# Side-chain replacements at a nanobody interface with a phosphopantetheinyl transferase

The surface covered by the binder was a largely helical face of a 4'-phosphopantetheinyl transferase domain-containing protein from the Parcubacteria group, where aromatic and charged side chains lay beside short loops. The binder was a nanobody (VHH) of 120 residues.

Target sequence: MVGIDIIKIDRFRGFRREEYGFWRNVFTHDEWGGAFASAFPARRLAGVFACKEAVMKAVGSSYLGRFDKISVNSDTSGKPFVRLSDDDVEVSVSISHEKEYAVAFAIKIN

Starting nanobody: QVQLVESGGGLVQPGGSLRLSCAASGFSLRYSSTSWVRQAPGEGFEWVSSIYPKGFTTDGDSAKGRFTTSRDDAKNTLYLQMSNLQPEDTGVYYCATSYYDASGEDKESWGQGTQVTVSS

Structure prediction before any mutation:
Amino acid sequence: MVGIDIIKIDRFRGFRREEYGFWRNVFTHDEWGGAFASAFPARRLAGVFACKEAVMKAVGSSYLGRFDKISVNSDTSGKPFVRLSDDDVEVSVSISHEKEYAVAFAIKIN
Amino acid sequence: QVQLVESGGGLVQPGGSLRLSCAASGFSLRYSSTSWVRQAPGEGFEWVSSIYPKGFTTDGDSAKGRFTTSRDDAKNTLYLQMSNLQPEDTGVYYCATSYYDASGEDKESWGQGTQVTVSS
């Protein structure tokens, strides 16, 4: 029902924009593009990945490691929300960063 | 042709250890995302862990602290080292990979599975 995850940002510091082909089963094209358009790509990717891990914990293992089936977006105020390939499942999320870490929380609404 | 073949399952006592292998052919594990997934009798599939390019690994809650996922690129083989096994770990363990085919369609390939039974 509830998932939380914490991850070190350093795990993503070696990622390069041109490597998307290797990571398309983890990140959507928009997530990747948004991260590399930001001032701190590694920080952004870490937050997205932590969010997906938290979501996976909250909804169970139904996505079988296909993190690309969990889409992390932001609304107009910058608040994160997720879209899942299963339209019947709704999850609310929050992402925070502090120094070396990204933390994400997910709660299954239905 | 993409193929995955699991091996190394068996019967162990609680607290025991096993190492599962997943031999891959028709693609390179080094450049793909590949996962361990398990299924207990009468249950749905549970994600255990994944390995990604650059040796990046992620673990589900059931795997943290007890299971280690690794890859031997020269043998194109994925491993799951399991320790401190409990009856709840009983099930069929699969490795699975996903890819896009030549026409751009999203495809999955699964092994046949290997049975792990934890019983006294």
């Amino acid at each position: 029902m509830v998932g939380i995850d914490i991850i070190k940002i350093d795990r993503f510091r070696g990622f390069r924009r041109e490597e998307y082909g290797f990571w398309r089963n983890v990140f959507t094209h928009d997530e990747w593009g948004g991260a590399f358009a930001s001032a701190f790509p590694a920080r952004r990717l870490a937050g997205v990945f932590a969010c997906k891990e938290a979501v996976m914990k909250a909804v169970g293992s139904s996505y079988l490691g296909r993190f690309d089936k969990i889409s992390v977006n932001s609304d107009t105020s910058g608040k994160p929300f997720v879209r899942l390939s299963d339209d019947d499942v709704e999850v609310s999320v929050s992402i925070s960063h502090e120094k070396e870490y990204a933390v994400a929380f997910a709660i299954k609404i239905n | 042709q993409v193929q995955l073949v699991e091996s190394g399952g068996g019967l162990v006592q609680p607290g025991g250890s096993l190492r599962l292998s997943c031999a891959a052919s028709g693609f390179s594990l080094r450049y793909s995302s590949t996962s361990w997934v398990r299924q207990a009798p009468g249950e749905g599939f549970e994600w255990v862990s994944s390995i990604y390019p650059k040796g990046f690994t992620t673990d589900g809650d059931s795997a943290k602290g007890r299971f280690t996922t690794s890859r031997d690129d020269a043998k194109n083989t994925l491993y799951l080292q399991m320790s401190n096994l409990q009856p709840e770990d009983t099930g069929v363990y699969y490795c699975a990979t996903s890819y896009y085919d030549a026409s751009g369609e999203d495809k999955e390939s699964w092994g046949q599975g290997t049975q792990v039974t934890v019983s006294s």

All structures and outcomes described here were computed, and none was measured. Residues are numbered sequentially along each chain, without an antibody numbering scheme. Each variant was built from and compared with the best design so far, called the parent, and only improvements were carried forward.

## 1. S33H

The CDR1 replacement S33H weakened predicted binding relative to the parent. The serine had only grazed target N25 and V26, and the histidine variant could not be placed confidently. The ring may have lacked room.

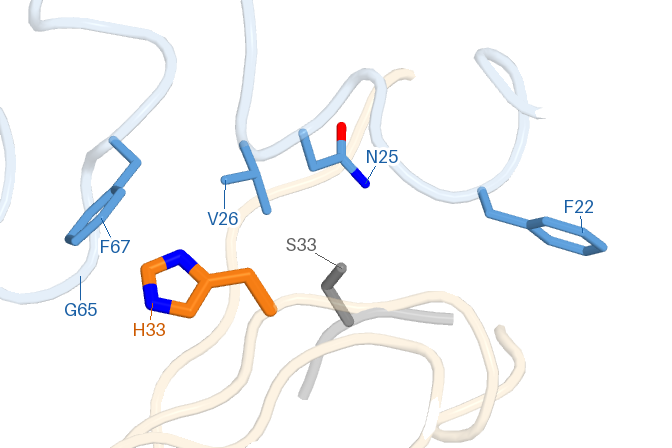
S33H near target N25, V26 and F67, with the old side chain gray, the new one orange and target residues blue. The close-ups each come from a single predicted structure, whose polar contacts are dashed; the text counts only contacts that most of the models share.

## 2. S33Y+P53F

With S33Y+P53F, the nanobody was predicted to grip the target far worse. P53 in CDR2 had rested against target F22, and no reliable pose emerged with the two larger rings. Crowding or an altered loop shape was plausible, but neither replacement could be singled out.

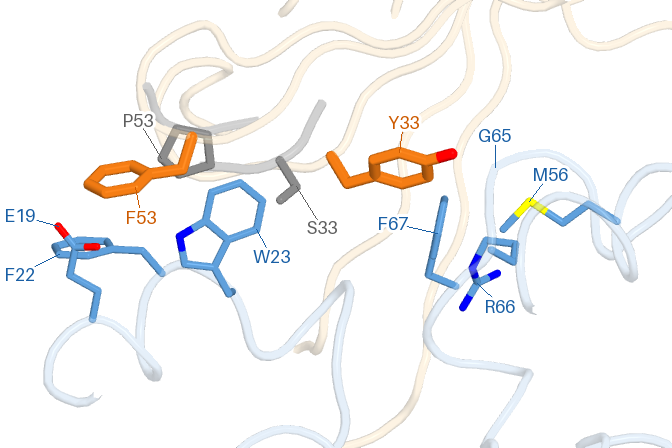
S33Y+P53F with target F22, W23 and F67.

## 3. S35P+Y100W

The S35P+Y100W variant was the stronger binder in prediction and became the parent. In CDR1, proline packed against target L64 and G65, which serine had scarcely reached. In CDR3, tyrosine's contact with target R24 gave way to a glancing one between tryptophan and target D68. Binder F56 also gained target I7, although hydrogen bonds were lost elsewhere. Closer nonpolar packing may have helped, but the two contributions were not separated.

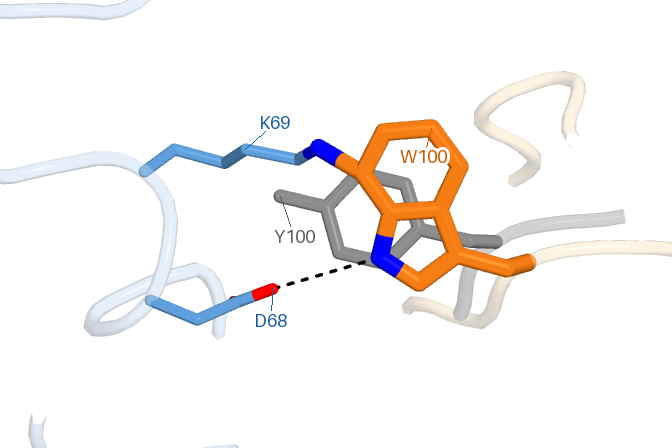
Y100W near target D68 and K69, with the old binder laid onto the new pose.

## 4. Y52L

The computed outcome for Y52L in CDR2 was essentially no change, and the parent was retained. Leucine kept tyrosine's contacts with target V26 and F49 and exchanged target W23 for F67. This hydrophobic patch apparently accepted an aliphatic side chain in place of a ring.

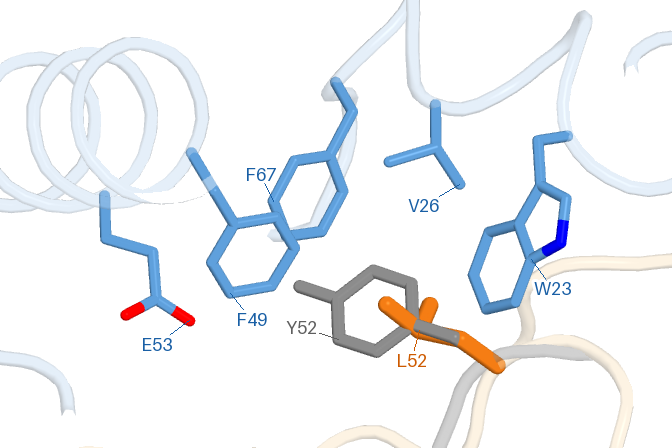
Y52L among target W23, V26, F49 and F67.

## 5. Y31S+S98D

With Y31S+S98D in place, predicted binding fell. Shortening Y31 in CDR1 removed its packing against target F22. In CDR3, D98 added a salt bridge to serine's existing contact with target R66, but lay close to target D68. Either lost aromatic packing or repulsion between carboxylates could have been responsible.

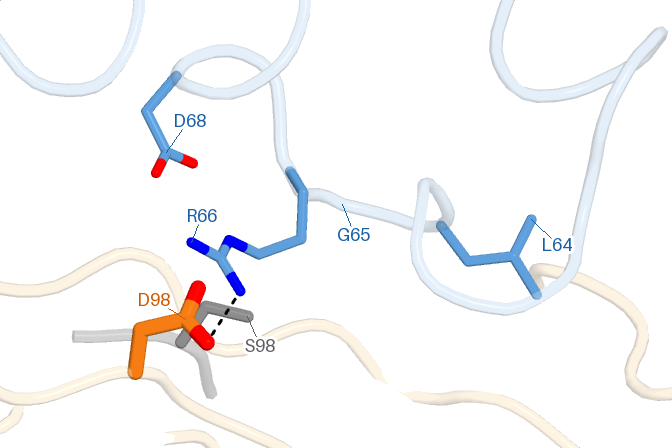
S98D beside target R66 and D68.

## 6. F56I+W100F

F56I+W100F greatly reduced the expected affinity and left no dependable pose. F56 in CDR2 had nestled among target I7, R11, F12, F15, W23 and F49, whereas binder W100 merely brushed target D68. Isoleucine probably filled the aromatic pocket poorly, although it was not tested alone.

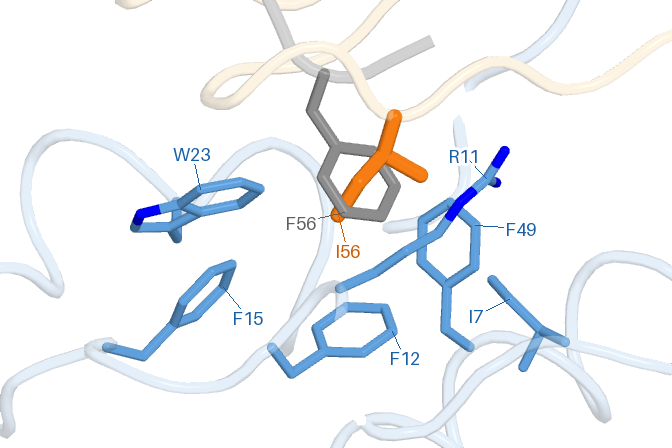
F56I among target F12, F15, W23 and F49.

## 7. Y31L+F56Q

Y31L+F56Q sharply weakened modelled binding, and the complex became uncertain. Both the tyrosine against target F22 and the phenylalanine in the pocket were gone. A polar amide would be costly to bury among aromatic rings, which again suggested a need for F56 without isolating it.

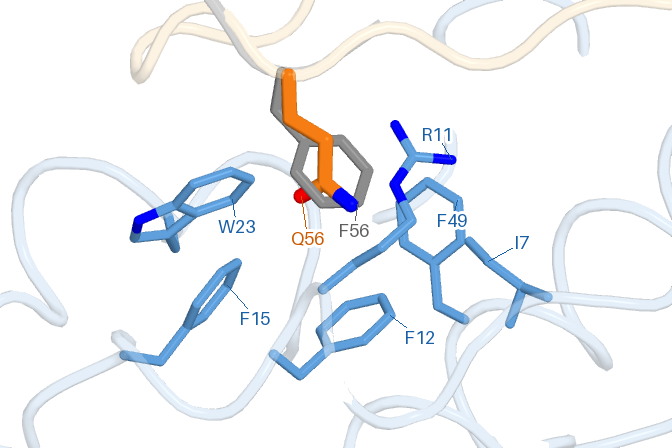
F56Q among target F12, F15, W23 and F49, with the variant laid onto the parent's pose.

## 8. P35R+K54N

With P35R+K54N, the predicted grip was far worse, and no pose was convincing. A long, charged arginine replaced the compact proline against target L64 and G65. In CDR2, asparagine could not reproduce the salt bridge to target E19 made by K54, which had also leaned on target F22. Either change might have accounted for the loss.

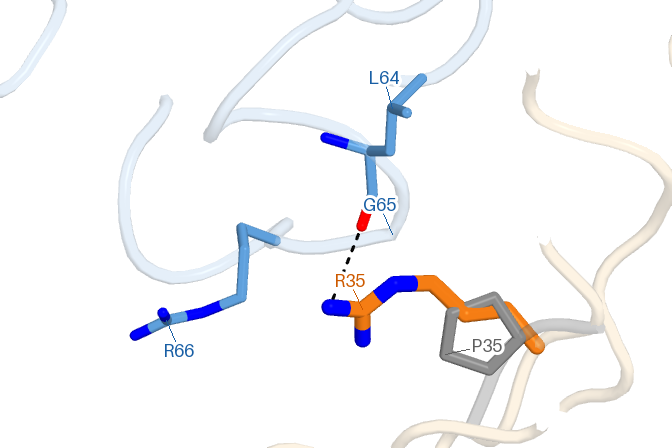
P35R beside target L64, G65 and R66.

## 9. Y31R+Y52N

The Y31R+Y52N variant was computed to be much the weaker binder. The tyrosines had covered target F22, W23, V26 and F49 between them, and the variant could not be positioned with confidence. Charged and polar side chains were presumably poor partners for this nonpolar surface.

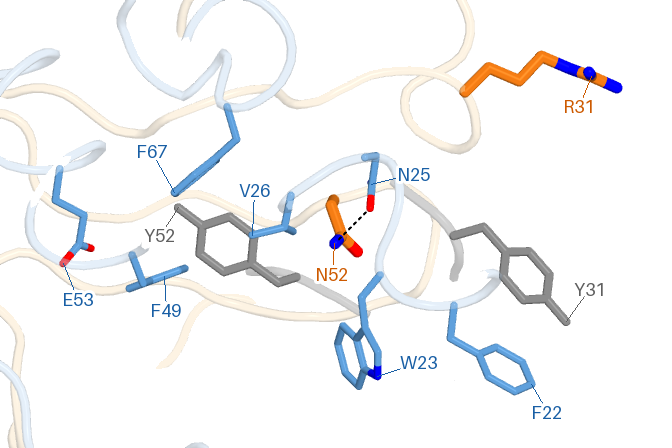
Y31R+Y52N with target F22, W23, V26 and F49.

## 10. Y52F

The prediction for Y52F was a large loss. Yet phenylalanine preserved the packing against target W23, V26 and F49 and added F67. Binder P35 lost target L64, but that contact and the tyrosine hydroxyl had also disappeared in the neutral Y52L variant. The contacts therefore did not explain the result.

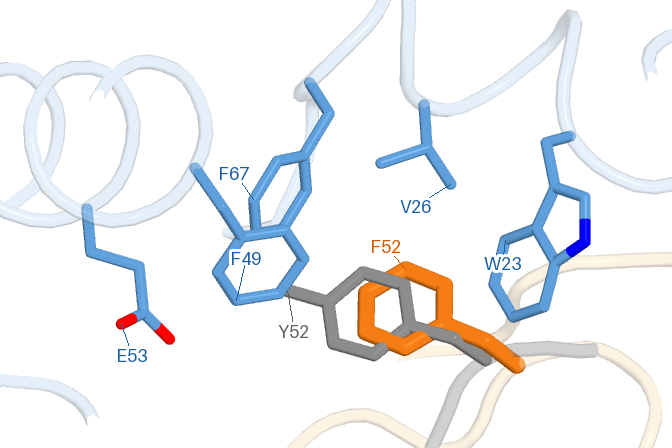
Y52F among target W23, V26, F49 and F67.

## 11. W100R

With W100R in place, predicted binding rose, giving a new parent. Tryptophan had hardly met target D68, and arginine made no persistent contact in this model. Binder W47 lost target L64, and binder D106 lost its salt bridge to target R66. Arginine may have suited an exposed position better, but no direct interaction accounted for the gain.

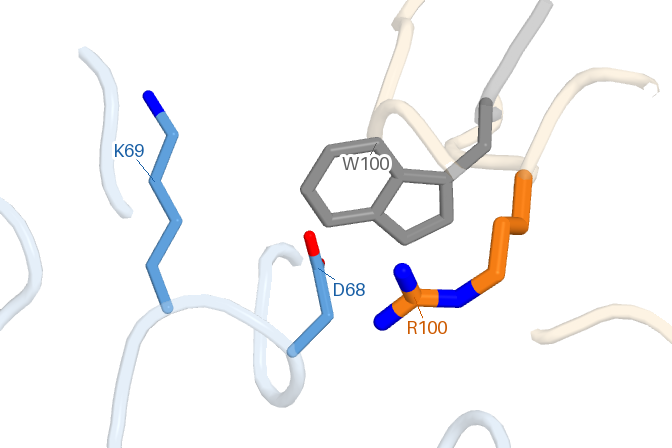
W100R near target D68 and K69.

## 12. P35S+Y52L

P35S+Y52L enhanced the expected affinity, and both replacements were carried forward. The restored serine only skimmed target G65, where proline had packed, while leucine kept the parent tyrosine's contacts with target W23, V26, F49 and F67. Binder W47 regained target L64, and binder K54 reached target W23. Since Y52L alone had been neutral earlier, the benefit may have depended on S35 or on the newer background.

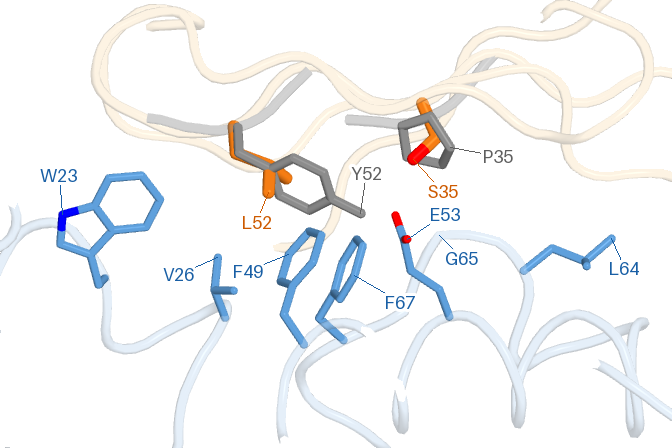
P35S+Y52L with target V26, F49, G65 and F67.

## 13. L52E+K107A

L52E+K107A weakened computed binding and changed the pose. Glutamate left leucine's hydrophobic patch and formed a salt bridge with target R13. In CDR3, K107 had been marginally in touch with target R66, and alanine found no lasting partner. The cost of burying a charge at position 52 seemed the likelier cause.

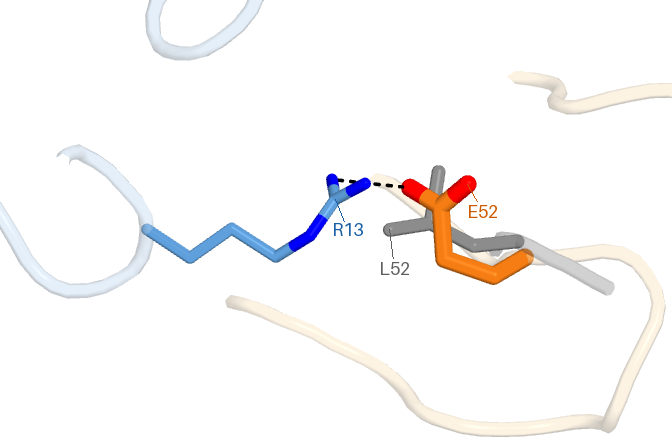
L52E near target R13, with the old binder laid onto the new pose.

## 14. S98D

With S98D alone, the nanobody was predicted to hold the target less well. Serine had packed against target R66 and hydrogen-bonded to target D68. Aspartate gained a salt bridge to the arginine but replaced that hydrogen bond with a close approach of like charges, a penalty that apparently outweighed the new attraction.

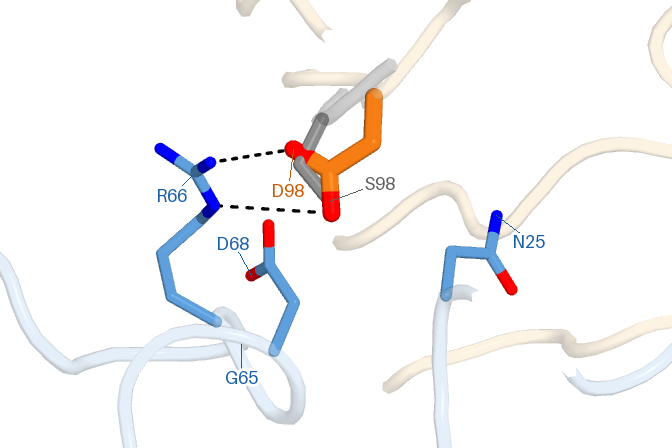
S98D with target N25, R66 and D68.

## 15. P53S+S98G

The P53S+S98G variant was modelled as the stronger binder and became the parent. S53 kept proline's packing against target F22 and W23 and added a hydrogen bond to the F22 backbone, which proline could not donate. Glycine largely gave up serine's contacts with target R66 and D68, while binder D106 gained salt bridges to target R66 and K69. The new hydrogen bond, a resettled CDR3, or both may have contributed.

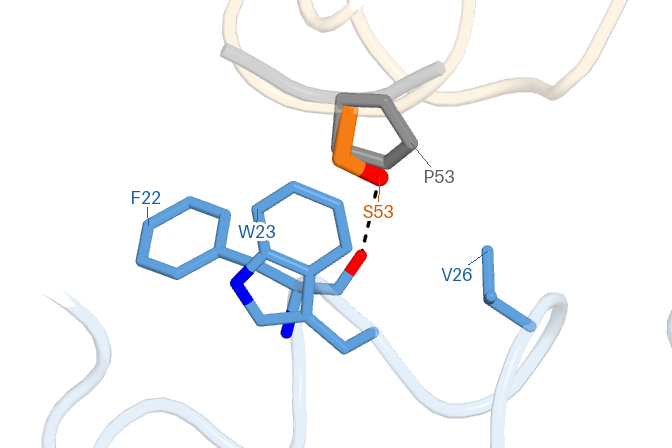
P53S beside target F22, W23 and V26.

## 16. S35A

The predicted outcome for S35A was no appreciable change, so serine was kept. Both side chains made only faint contact with target G65, suggesting that the hydroxyl contributed little.

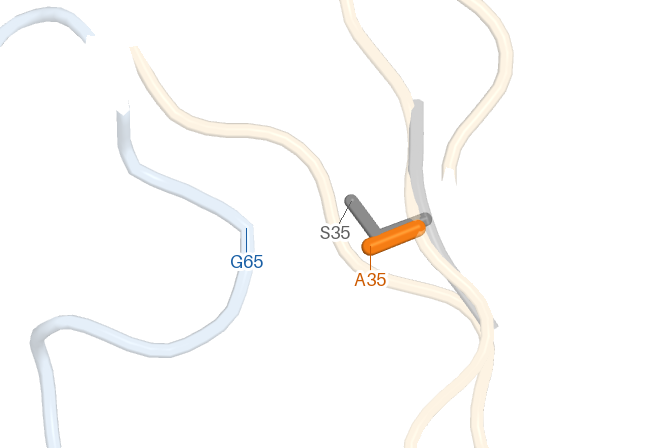
S35A beside target G65.

## The final design and the target's preferences

The best design was variant 15, which differed from the start by Y52L+P53S+S98G+Y100R. It was predicted to bind far better than the starting nanobody, with a confidently modelled interface.

Final nanobody: QVQLVESGGGLVQPGGSLRLSCAASGFSLRYSSTSWVRQAPGEGFEWVSSILSKGFTTDGDSAKGRFTTSRDDAKNTLYLQMSNLQPEDTGVYYCATGYRDASGEDKESWGQGTQVTVSS

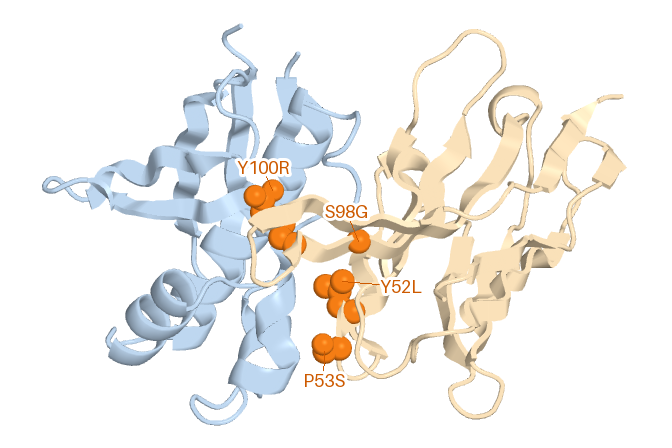
The final complex, with the target pale blue, the binder pale orange and side chains that differ from the start as orange spheres.

The predictions favored an interface centered on CDR2. Binder F56 occupied the target's aromatic pocket, L52 covered target V26, F49 and F67, S53 hydrogen-bonded to the backbone of target F22, and K54 paired with target E19. In the framework, V37 and W47 packed against target L64, and D61 paired with target K57, although these three positions were never varied.

In CDR3, the favored arrangement combined glycine at position 98 with acidic D106 and E108 facing target R66, and D106 also reaching target K69. Arginine was preferred to tryptophan at position 100. In the final model it lay against target K69 and S85, with a backbone hydrogen bond to target D68.

The predictions also favored small side chains at binder positions 33 and 35. They disfavored aspartate at 98, beside target D68, and phenylalanine at 52 despite its hydrophobicity. Variants that put asparagine or glutamate at 52, or replaced binder Y31, K54 or F56, all fared worse, although that evidence came only from paired replacements.